Acidic side chains and greasy ones sit side by side on this target surface, and a binder has to satisfy both at once. Strand residues V65, V66, A67 and F69 offer nonpolar surface, and the loop residues I37, F38 and P39 add more. Threaded among them are the acids D62, D64, D70 and D72, which favor positive or hydrogen-bonding partners and disfavor negative ones. The strand backbone around S68 and D70 can also pair with a binder's own backbone.

The target is GTP cyclohydrolase from Lactobacillaceae, possibly one domain of it. The binder is an antibody Fv, a heavy and a light variable domain, numbered sequentially along each chain rather than by an antibody scheme. The structures and binding outcomes here are all computational estimates; none has been measured.

Target sequence: MFENNRNRFATYGVIAQIPGELIDQVWSIIDNNLQGIFPLGQTLAFQLTNHNGTISYDYIQDNDVVASFDTDFPSDPGYPDLLLAYDDGENQTILLPDEANNN

Starting antibody: VH: EVQLVQSGAEVKKPGESLKISCKGSGYKFTYRPIGWVRQMPGKGLEWMGVIYPHESDTRYSPSFQGQVTISADKSISTAYLQWSSLKASDTAMYYCARVTLLYYFGHELPYLDVWGKGTTVTVSS VL: QSVLTQPPSASGTPGQRVTISCSGSSSDSGFIIAYWYQQLPGTAPKLFIYRNDERASGVPDRFSGSKSGTSASLAISGLRSEDEADYYCAAPDLSLGVVVFGTGTKVTVL

Co-folded model of the target and the binder:
């Protein structure tokens, strides 16, 4: 799952709420830090937290924080609390949790 | 509850082999690395190495490279520390610990959030 | 490999503040983030402080961590008898890709 040889997208809901650099950071985490190290299912969850004024990504599995990724991107209260990455076997998409139920 | 259950104390002679175990429960074993820490009698903590159980990637401290083998059997959620030929200087407490990874500006910074109770290994002639 | 140096002991009476230092040695890739572990007598270590100054779950707020330059510090405010333990800082050695533990500090409550 999530091999970097497929088409990658973000929903309009994601694009409207967070900068492209933070979207790119999710893909970078998947490719450079998760792939081959952790088992990757069809859906990955990334919690956004404010750590001293900057965004941290928490990679979540079954309500457990598996790994954390501190960034230098400023936090903003308008950012979502959670991003999902979904691999349907052809396309890979970053989406909001409420968009997962509207497939 | 997250737990790491280590195998019982061992009394061995120099030259003997040994394999001690660390069984994880209360979490998905393949989602966290397992690290090993030595504490010689009356001494501090020493990092030995880590295993990432998903594909059995192992990383050793230079002091322990070639001295021990770290392995895992993910089908039974168990990590192992193994010696082919024990020395008296291997007498110590050995802890396993669950690792959480923090990536801080591209640097991987492991820390040990759950510890086993330790396995005492005594090697004497 | 880097060395994290701690004082071998520290002591105080109940209610006092005790501070433990942790200093990196000279040749390393820099001392970026410190962690602190408590080891009660005859028990396994326990994570107390991570990310320099964040307390692990269940750790009393009288424990605090800080880092300034090449030195980290653990402070125990309002010292209690149950705080008598060994305390270890830890940090990565980025050049070797390993965890380095400090030399350890035995805290005694007088």
């Amino acid at each position: 799952m999530f091999e970097n040889n497929r088409n990658r997208f973000a929903t309009y809901g994601v694009i409207a709420q967070i900068p492209g650099e933070l979207i790119d950071q999710v893909w970078s985490i998947i490719d450079n830090n998760l792939q081959g190290i952790f088992p990757l299912g069809q859906t990955l969850a990334f919690q956004l937290t404010n750590h001293n004024g900057t965004i941290s990504y928490d990679y979540i599995q079954d309500n457990d924080v598996v790994a954390s990724f501190d960034t230098d991107f400023p936090s903003d209260p308008g950012y979502p609390d959670l991003l999902l990455a979904y691999d349907d076997g052809e396309n890979q998409t970053i989406l909001l949790p409420d968009e997962a139920n509207n497939n | 509850e997250v737990q790491l259950v280590q195998s019982g104390a061992e009394v061995k002679k120099p030259g003997e082999s040994l394999k001690i175990s660390c069984k994880g429960s209360g979490y998905k074993f393949t989602y966290r690395p397992i690290g090993w820490v030595r504490q010689m009698p009356g001494k501090g903590l020493e990092w030995m190495g880590v295993i990432y159980p998903h594909e059995s990637d192992t990383r050793y401290s230079p002091s322990f490279q070639g001295q021990v083998t770290i392995s895992a059997d993910k089908s039974i959620s168990t990590a192992y520390l193994q010696w082919s030929s024990l020395k008296a200087s291997d007498t110590a407490m050995y802890y396993c610990a669950r690792v959480t990874l923090l990536y801080y500006f591209g640097h991987e910074l492991p820390y040990l959030d759950v510890w086993g109770k330790g396995t005492t290994v005594t090697v004497s002639s | 490999q880097s060395v994290l140096t701690q004082p071998p002991s520290a002591s105080g009476t109940p209610g006092q503040r005790v501070t433990i230092s942790c200093s990196g040695s000279s040749s390393d890739s820099g001392f970026i983030i410190a962690y602190w572990y408590q080891q009660l007598p005859g028990t396994a270590p326990k994570l107390f402080i991570y990310r320099n100054d964040e307390r692990a779950s269940g750790v009393p707020d009288r424990f605090s961590g800080s880092k300034s330059g090449t030195s980290a510090s653990l402070a125990i405010s309002g010292l209690r008898s149950e705080d008598e333990a060994d305390y270890y800082c830890a940090a990565p050695d980025l050049s070797l890709g390993v965890v380095v533990f400090g030399t350890g500090t035995k805290v005694t409550v007088l």

In the starting model, the heavy chain does most of the work. Its first loop places K28, Y31 and R32 against target residues P39 to V66, its second sets Y52 and H54 on I37 to P39, and its third runs L101 to F105 along S68 to D72. The light chain adds R51 and E54 near target H51 and D70. This antibody is the first parent.

## Heavy L101F, L102D and Y103F

Annotation for L101F, L102D and Y103F together: affinity-reducing, by a large predicted margin. The parent stays. In it, L101 packs against target F38, L102 against S68, and Y103 against N33 and F69, while the backbones of L101 and Y103 hydrogen-bond with the target strand. The model cannot place the three new side chains reliably. L102D puts a negative charge on an acidic surface, a plausible problem, but the three mutations cannot be separated here.

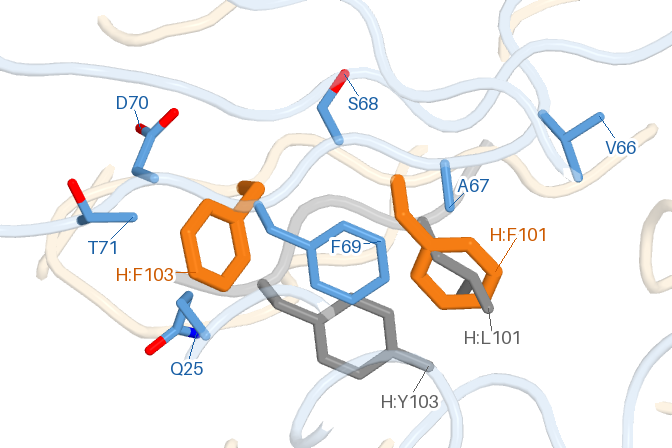
Heavy Y103F and L101F laid onto the parent's pose, with old side chains gray, new ones orange, and target residues including S68, F69 and D70 blue. Throughout, dashed lines are the polar contacts of just the one model drawn; only those that persist from model to model count as bonds in the text.

## Heavy L101I

L101I has no appreciable effect on predicted binding, and the parent is kept. L101 packs on target F38 and pairs through its backbone with S68. I101 keeps the backbone hydrogen bond but loses the F38 contact, while neighboring heavy Y103 gains one with A67. The inference is that the backbone pairing matters more here than the exact shape of the greasy side chain.

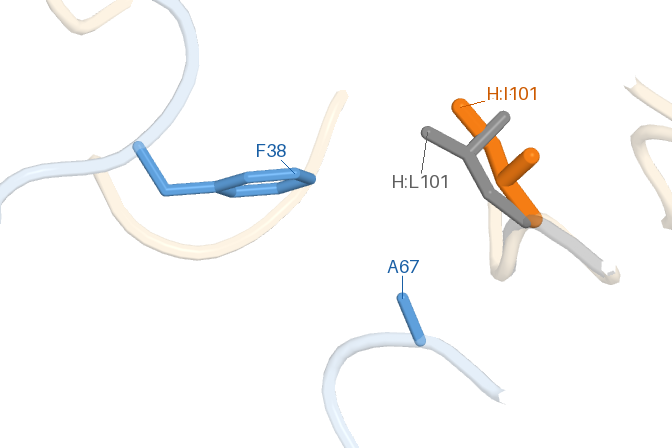
Heavy L101I beside target F38 and A67.

## Heavy Y31M

Taken alone, the Y31M variant may well bind the target about as tightly as the parent, on the model's estimate, so the parent remains. Y31 packs on target P39, Q61 and V66, and its side chain hydrogen-bonds to Q61 and to the backbone of P39. M31 gives up those hydrogen bonds but packs more widely, reaching F38 and Y59 as well. Heavy K28 also loses its salt bridge with D62. Added nonpolar contact probably offsets the lost polar ones.

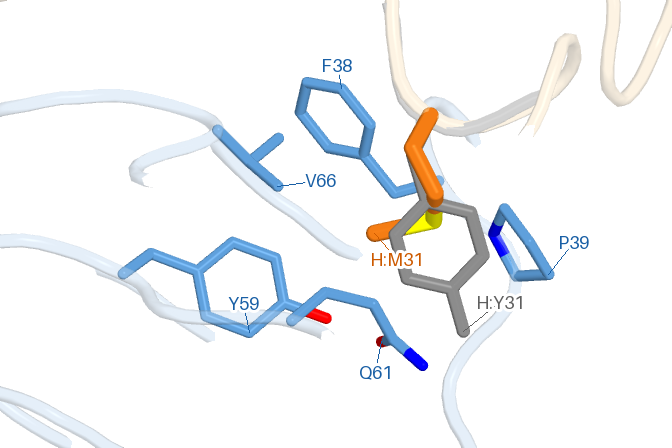
Heavy Y31M among target F38, P39, Y59, Q61 and V66.

## Light R51L

Adding R51L to the binder should make binding much weaker, according to the prediction, and the parent is unchanged. Light R51 packs on target H51 and forms a salt bridge with D70. The model finds no dependable position for L51. Leucine carries no charge, so it cannot replace the salt bridge, and that is the likeliest reason for the loss.

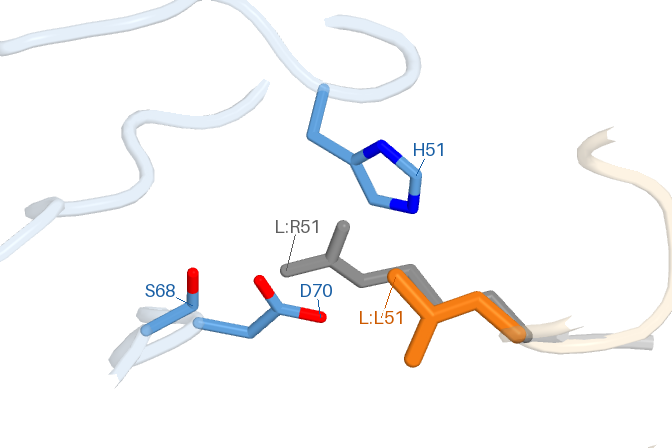
Light R51L laid onto the parent's pose, near target H51, S68 and D70.

## Heavy H54Q and Y103K, light E54N

Flag on H54Q, Y103K and E54N as a set: possible affinity loss, and a large one by prediction. The parent stands. Heavy H54 packs on target I37, F38 and P39; heavy Y103 sits against N33 and F69; light E54 hydrogen-bonds to H51. None of the replacements settles into a trustworthy pose. Lysine is a poor match for the aromatic F69, but the candidate does not show which mutation does the harm.

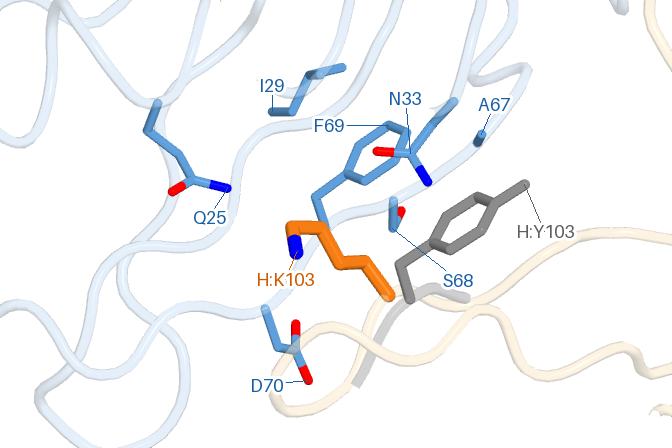
Heavy Y103K laid onto the parent's pose, with target residues including N33, A67, F69 and D70.

## Heavy K28R

Annotation for K28R: predicted affinity-neutral, with the parent retained. Heavy K28 forms a salt bridge with target D62, and R28 forms the same one. Exchanging one positive side chain for another preserves the charge pairing, which fits the unchanged estimate.

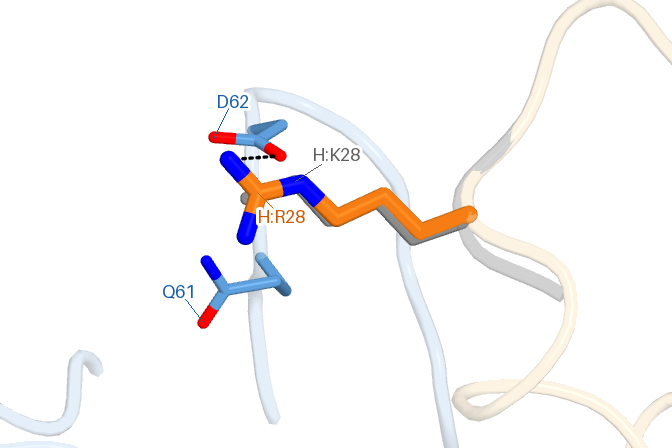
Heavy K28R next to target Q61 and D62.

## Heavy Y31E

Y31E weakens predicted binding, a plain loss though not among the largest, and the parent is kept. Y31 touches target P39, Q61 and V66 and adds hydrogen bonds to Q61 and the P39 backbone. E31 has no pose the model can vouch for. Methionine is tolerated at this position, so losing the tyrosine is not itself the trouble; more likely, a negative charge suits neither the nonpolar surface nor the acids nearby.

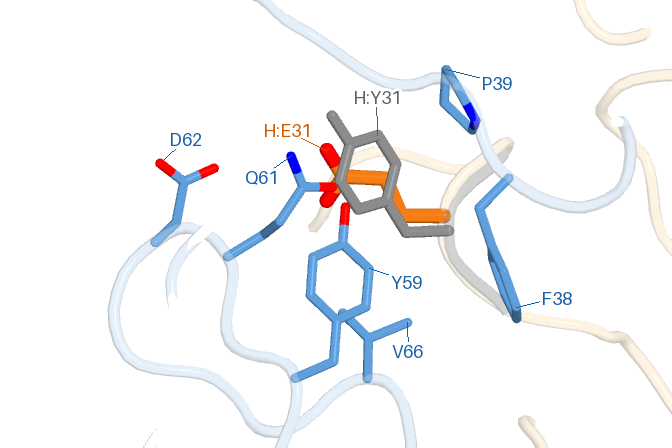
Heavy Y31E near target residues including P39, Q61, D62 and V66.

## Heavy K28S and L101N, light R51Y

Taken together, K28S, L101N and R51Y may well bind the target far less tightly than the parent, in the model's view, so the parent does not change. At stake are heavy K28's salt bridge with target D62, heavy L101's contact with F38, and light R51's salt bridge with D70. All three new side chains are left without a reliable placement. Two positive charges disappear from an acidic site, and R51L has already shown a large predicted loss at light position 51, but the blame cannot be divided with certainty.

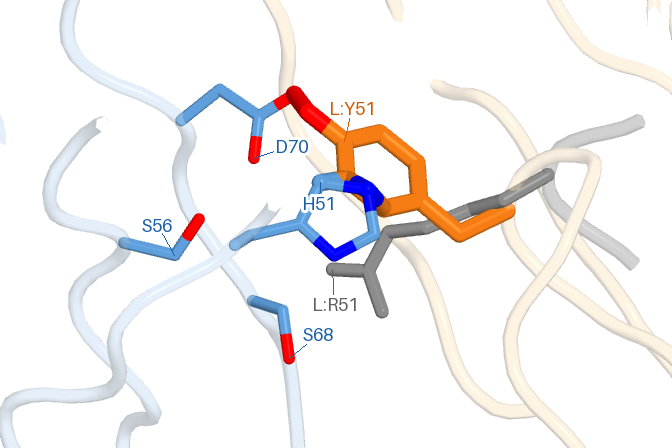
Light R51Y beside target H51, S56, S68 and D70.

## Heavy R32T

Adding R32T to the binder should make binding weaker, by a plain predicted margin, and the parent carries on. Heavy R32 forms a salt bridge with target D64, hydrogen-bonds to the backbone of V65 and packs on V66. T32 is not placed with confidence. Threonine is shorter and uncharged, so it cannot form that salt bridge, which is probably the main cost.

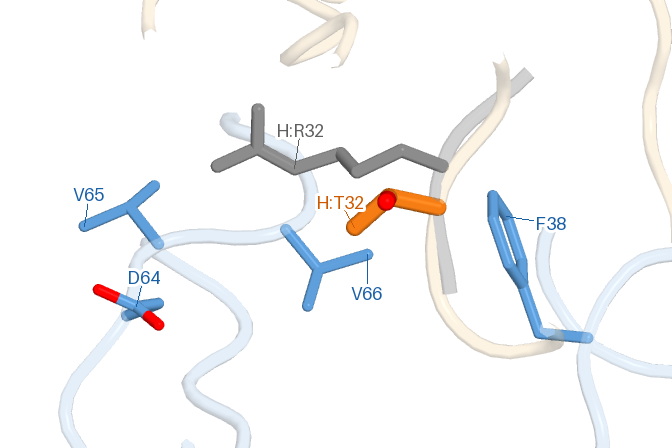
Heavy R32T near target F38, D64, V65 and V66.

## Heavy Y31L and R32T, light R51T

Flag on Y31L, R32T and R51T combined: possible affinity loss, predicted to be large. The parent stays. The heavy mutations alter the contacts with target P39, Q61, D64 and V66, and the light one alters those with H51 and D70. The model offers no firm pose for any of the three. R32T is predicted to weaken binding by itself, and R51T removes a second positive charge facing an acid; the share owed to Y31L remains unknown.

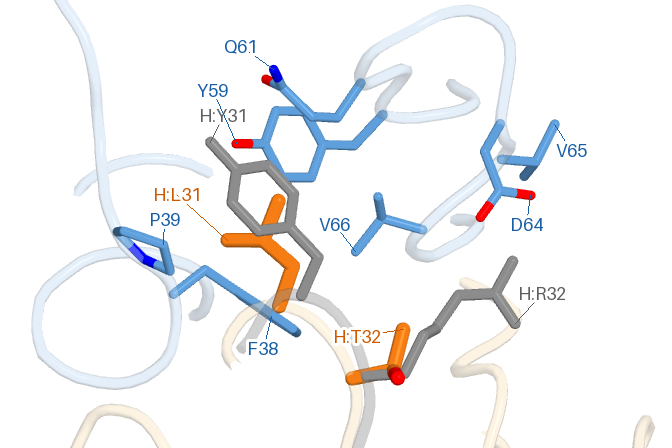
Heavy Y31L and R32T laid onto the parent's pose, around target residues including P39, Q61, D64 and V66.

## Heavy Y104H

Annotation for Y104H: affinity-enhancing, by a large predicted margin. This candidate becomes the parent. Heavy Y104 only packs on target D70, whereas H104 hydrogen-bonds to it. A polar ring that engages the acid directly is a reasonable explanation. Nearby, heavy Y103 gains contact with A67 while L101 lets go of F38, so the third loop appears to shift a little.

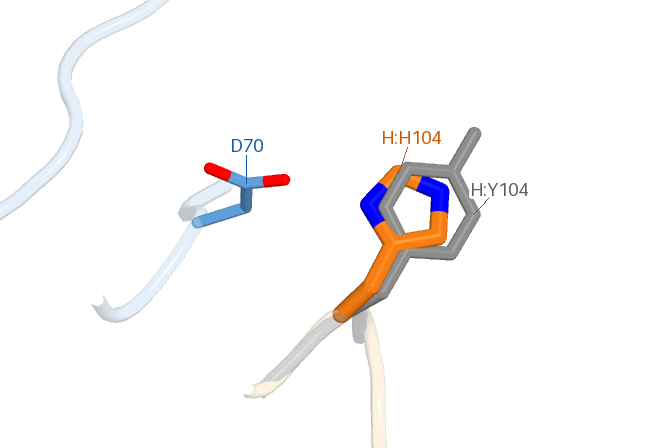
Heavy Y104H facing target D70.

## Heavy R98Q and F105Y, light R51Y

R98Q, F105Y and R51Y together weaken predicted binding severely, and the parent holds. Heavy R98 has a salt bridge with target D64; Q98 keeps no steady contact. Y105 still packs on D72 but no longer on T71. Light Y51 packs on H51 and D70 and hydrogen-bonds to D70, yet it lacks arginine's charge, and light E54 loses its hydrogen bond to H51. Losing two positive charges opposite acids is the likeliest cause, though the mutations are not separated.

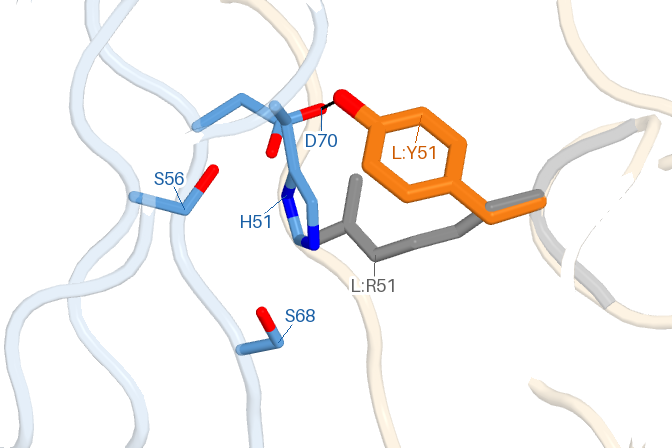
Light R51Y with target H51, S56, S68 and D70.

## Heavy L101S

Taken alone, the L101S variant may well bind the target as tightly as the parent, by the model's estimate, and the parent is kept. In this parent, L101 no longer packs on target F38; what remains is its backbone hydrogen bond with S68, and S101 makes the same one. As with L101I, the side chain seems to matter less than the backbone.

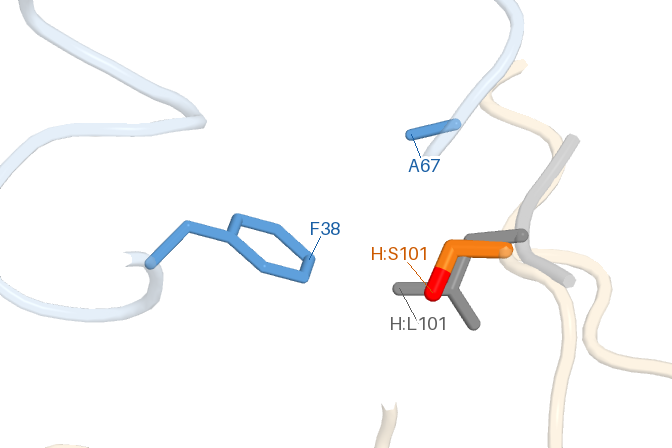
Heavy L101S near target F38 and A67.

## Heavy Y103F

Adding Y103F to the binder should make binding tighter, a plain predicted gain, and this candidate becomes the parent. Y103 packs on target N33, A67 and F69, and its backbone hydrogen-bonds with S68 and D70. F103 keeps every one of these contacts, so they do not explain the gain. One inference is that the tyrosine's hydroxyl finds no useful partner and the purely nonpolar ring suits A67 and F69 better.

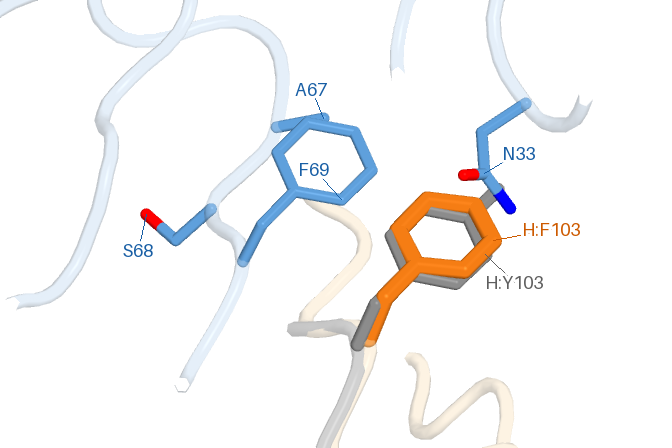
Heavy Y103F against target N33, A67, S68 and F69.

## Heavy L102I

Flag on L102I: possible no-op for affinity, as predicted, so the parent remains. Heavy L102 packs on target S68, while I102 makes only glancing contact with S68 and D70. The two side chains are similar in size and equally nonpolar, which may be why the thinner contact costs nothing noticeable.

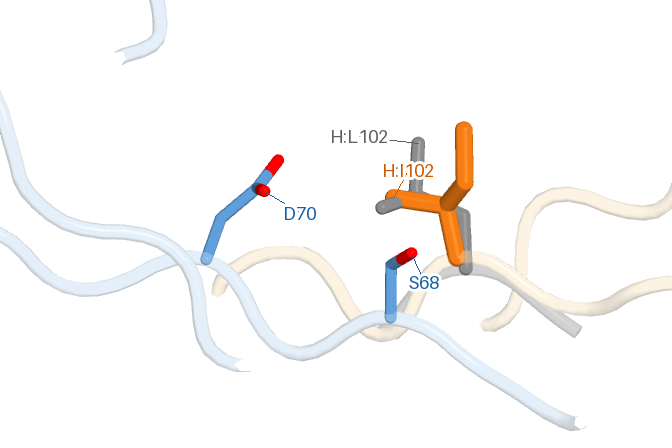
Heavy L102I by target S68 and D70.

## Heavy L102D

Annotation for L102D: affinity-reducing, with a large predicted loss, and the parent stands. D102 has only slight contact with target S68. Heavy Y31 gains a hydrogen bond to the P39 backbone and heavy H54 a contact with G36, but heavy F105 leaves D70 and light R51 loses its salt bridge there. Heavy D113 also moves away from the like charge of D64, a relief that does not rescue the candidate. Since isoleucine is tolerated, the probable fault is a negative charge set close to D70.

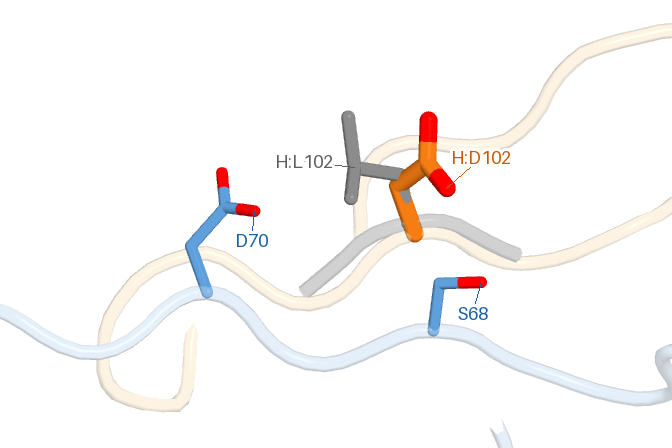
Heavy L102D by target S68 and D70.

## Heavy K28S, Y31H and E108M

K28S, Y31H and E108M together improve predicted binding plainly, and this candidate becomes the parent. In the previous parent, heavy K28 only grazes target Q61 and D62, and S28 does the same. H31 keeps the packing on P39 and Q61 and adds a side-chain hydrogen bond to the P39 backbone. Neither E108 nor M108 holds a steady target contact. Heavy L101 packs on F38 again. The new hydrogen bond may contribute, but the three mutations are never tested apart.

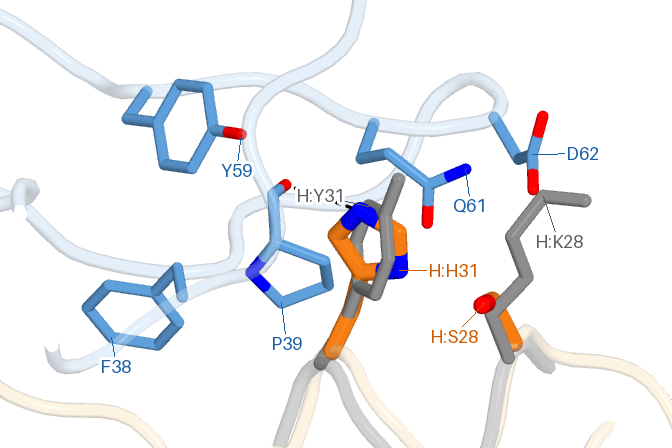
Heavy Y31H and K28S near target residues including P39, Q61 and D62.

## The best design and what the site wants

The overall best is this last parent, which carries heavy K28S, Y31H, Y103F, Y104H and E108M. It is predicted to bind far more tightly than the starting antibody, and its interface is modelled with confidence.

Final antibody: VH: EVQLVQSGAEVKKPGESLKISCKGSGYSFTHRPIGWVRQMPGKGLEWMGVIYPHESDTRYSPSFQGQVTISADKSISTAYLQWSSLKASDTAMYYCARVTLLFHFGHMLPYLDVWGKGTTVTVSS VL: QSVLTQPPSASGTPGQRVTISCSGSSSDSGFIIAYWYQQLPGTAPKLFIYRNDERASGVPDRFSGSKSGTSASLAISGLRSEDEADYYCAAPDLSLGVVVFGTGTKVTVL

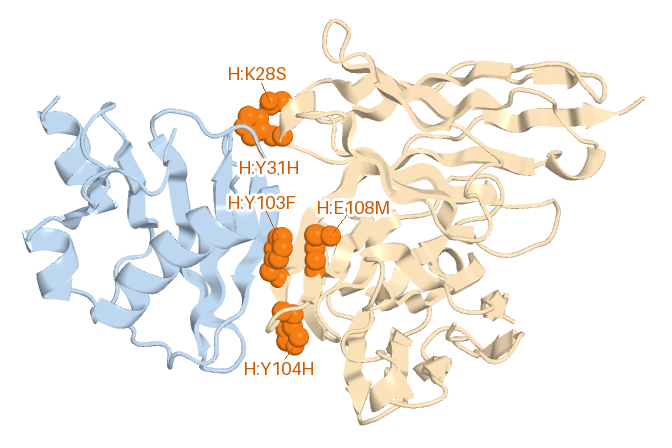
The whole final complex, target pale blue and binder pale orange, with the side chains that differ from the start as orange spheres.

The predictions favor keeping positive charge opposite the target's acids where it forms a firm salt bridge. Light R51 facing D70 and heavy R32 facing D64 both weaken the modelled binding when replaced singly. Heavy R98, also facing D64, probably belongs with them, though it is altered only in company. Heavy K28 is different: arginine serves equally well, and serine appears both in a much weaker candidate and in the best one, so its charge looks dispensable.

Along the third heavy loop, the needs change from residue to residue. Position 101 accepts leucine, isoleucine or serine, provided its backbone still pairs with S68. Position 102 wants a nonpolar side chain and should not be aspartate. Position 103 favors phenylalanine against N33, A67 and F69, and position 104 favors histidine, which hydrogen-bonds to D70. Heavy F105, resting on D70 to D72, is best left alone for want of a clean test.

Heavy position 31 tolerates tyrosine or methionine and perhaps gains from histidine, but glutamate is predicted to hurt. Heavy Y52 and H54, which cover I37 to P39, and light E54, which hydrogen-bonds to H51, are worth keeping, although no single mutation tests them. Above all, the predictions advise against bringing new negative charge to this acidic surface, or removing an arginine that already answers it.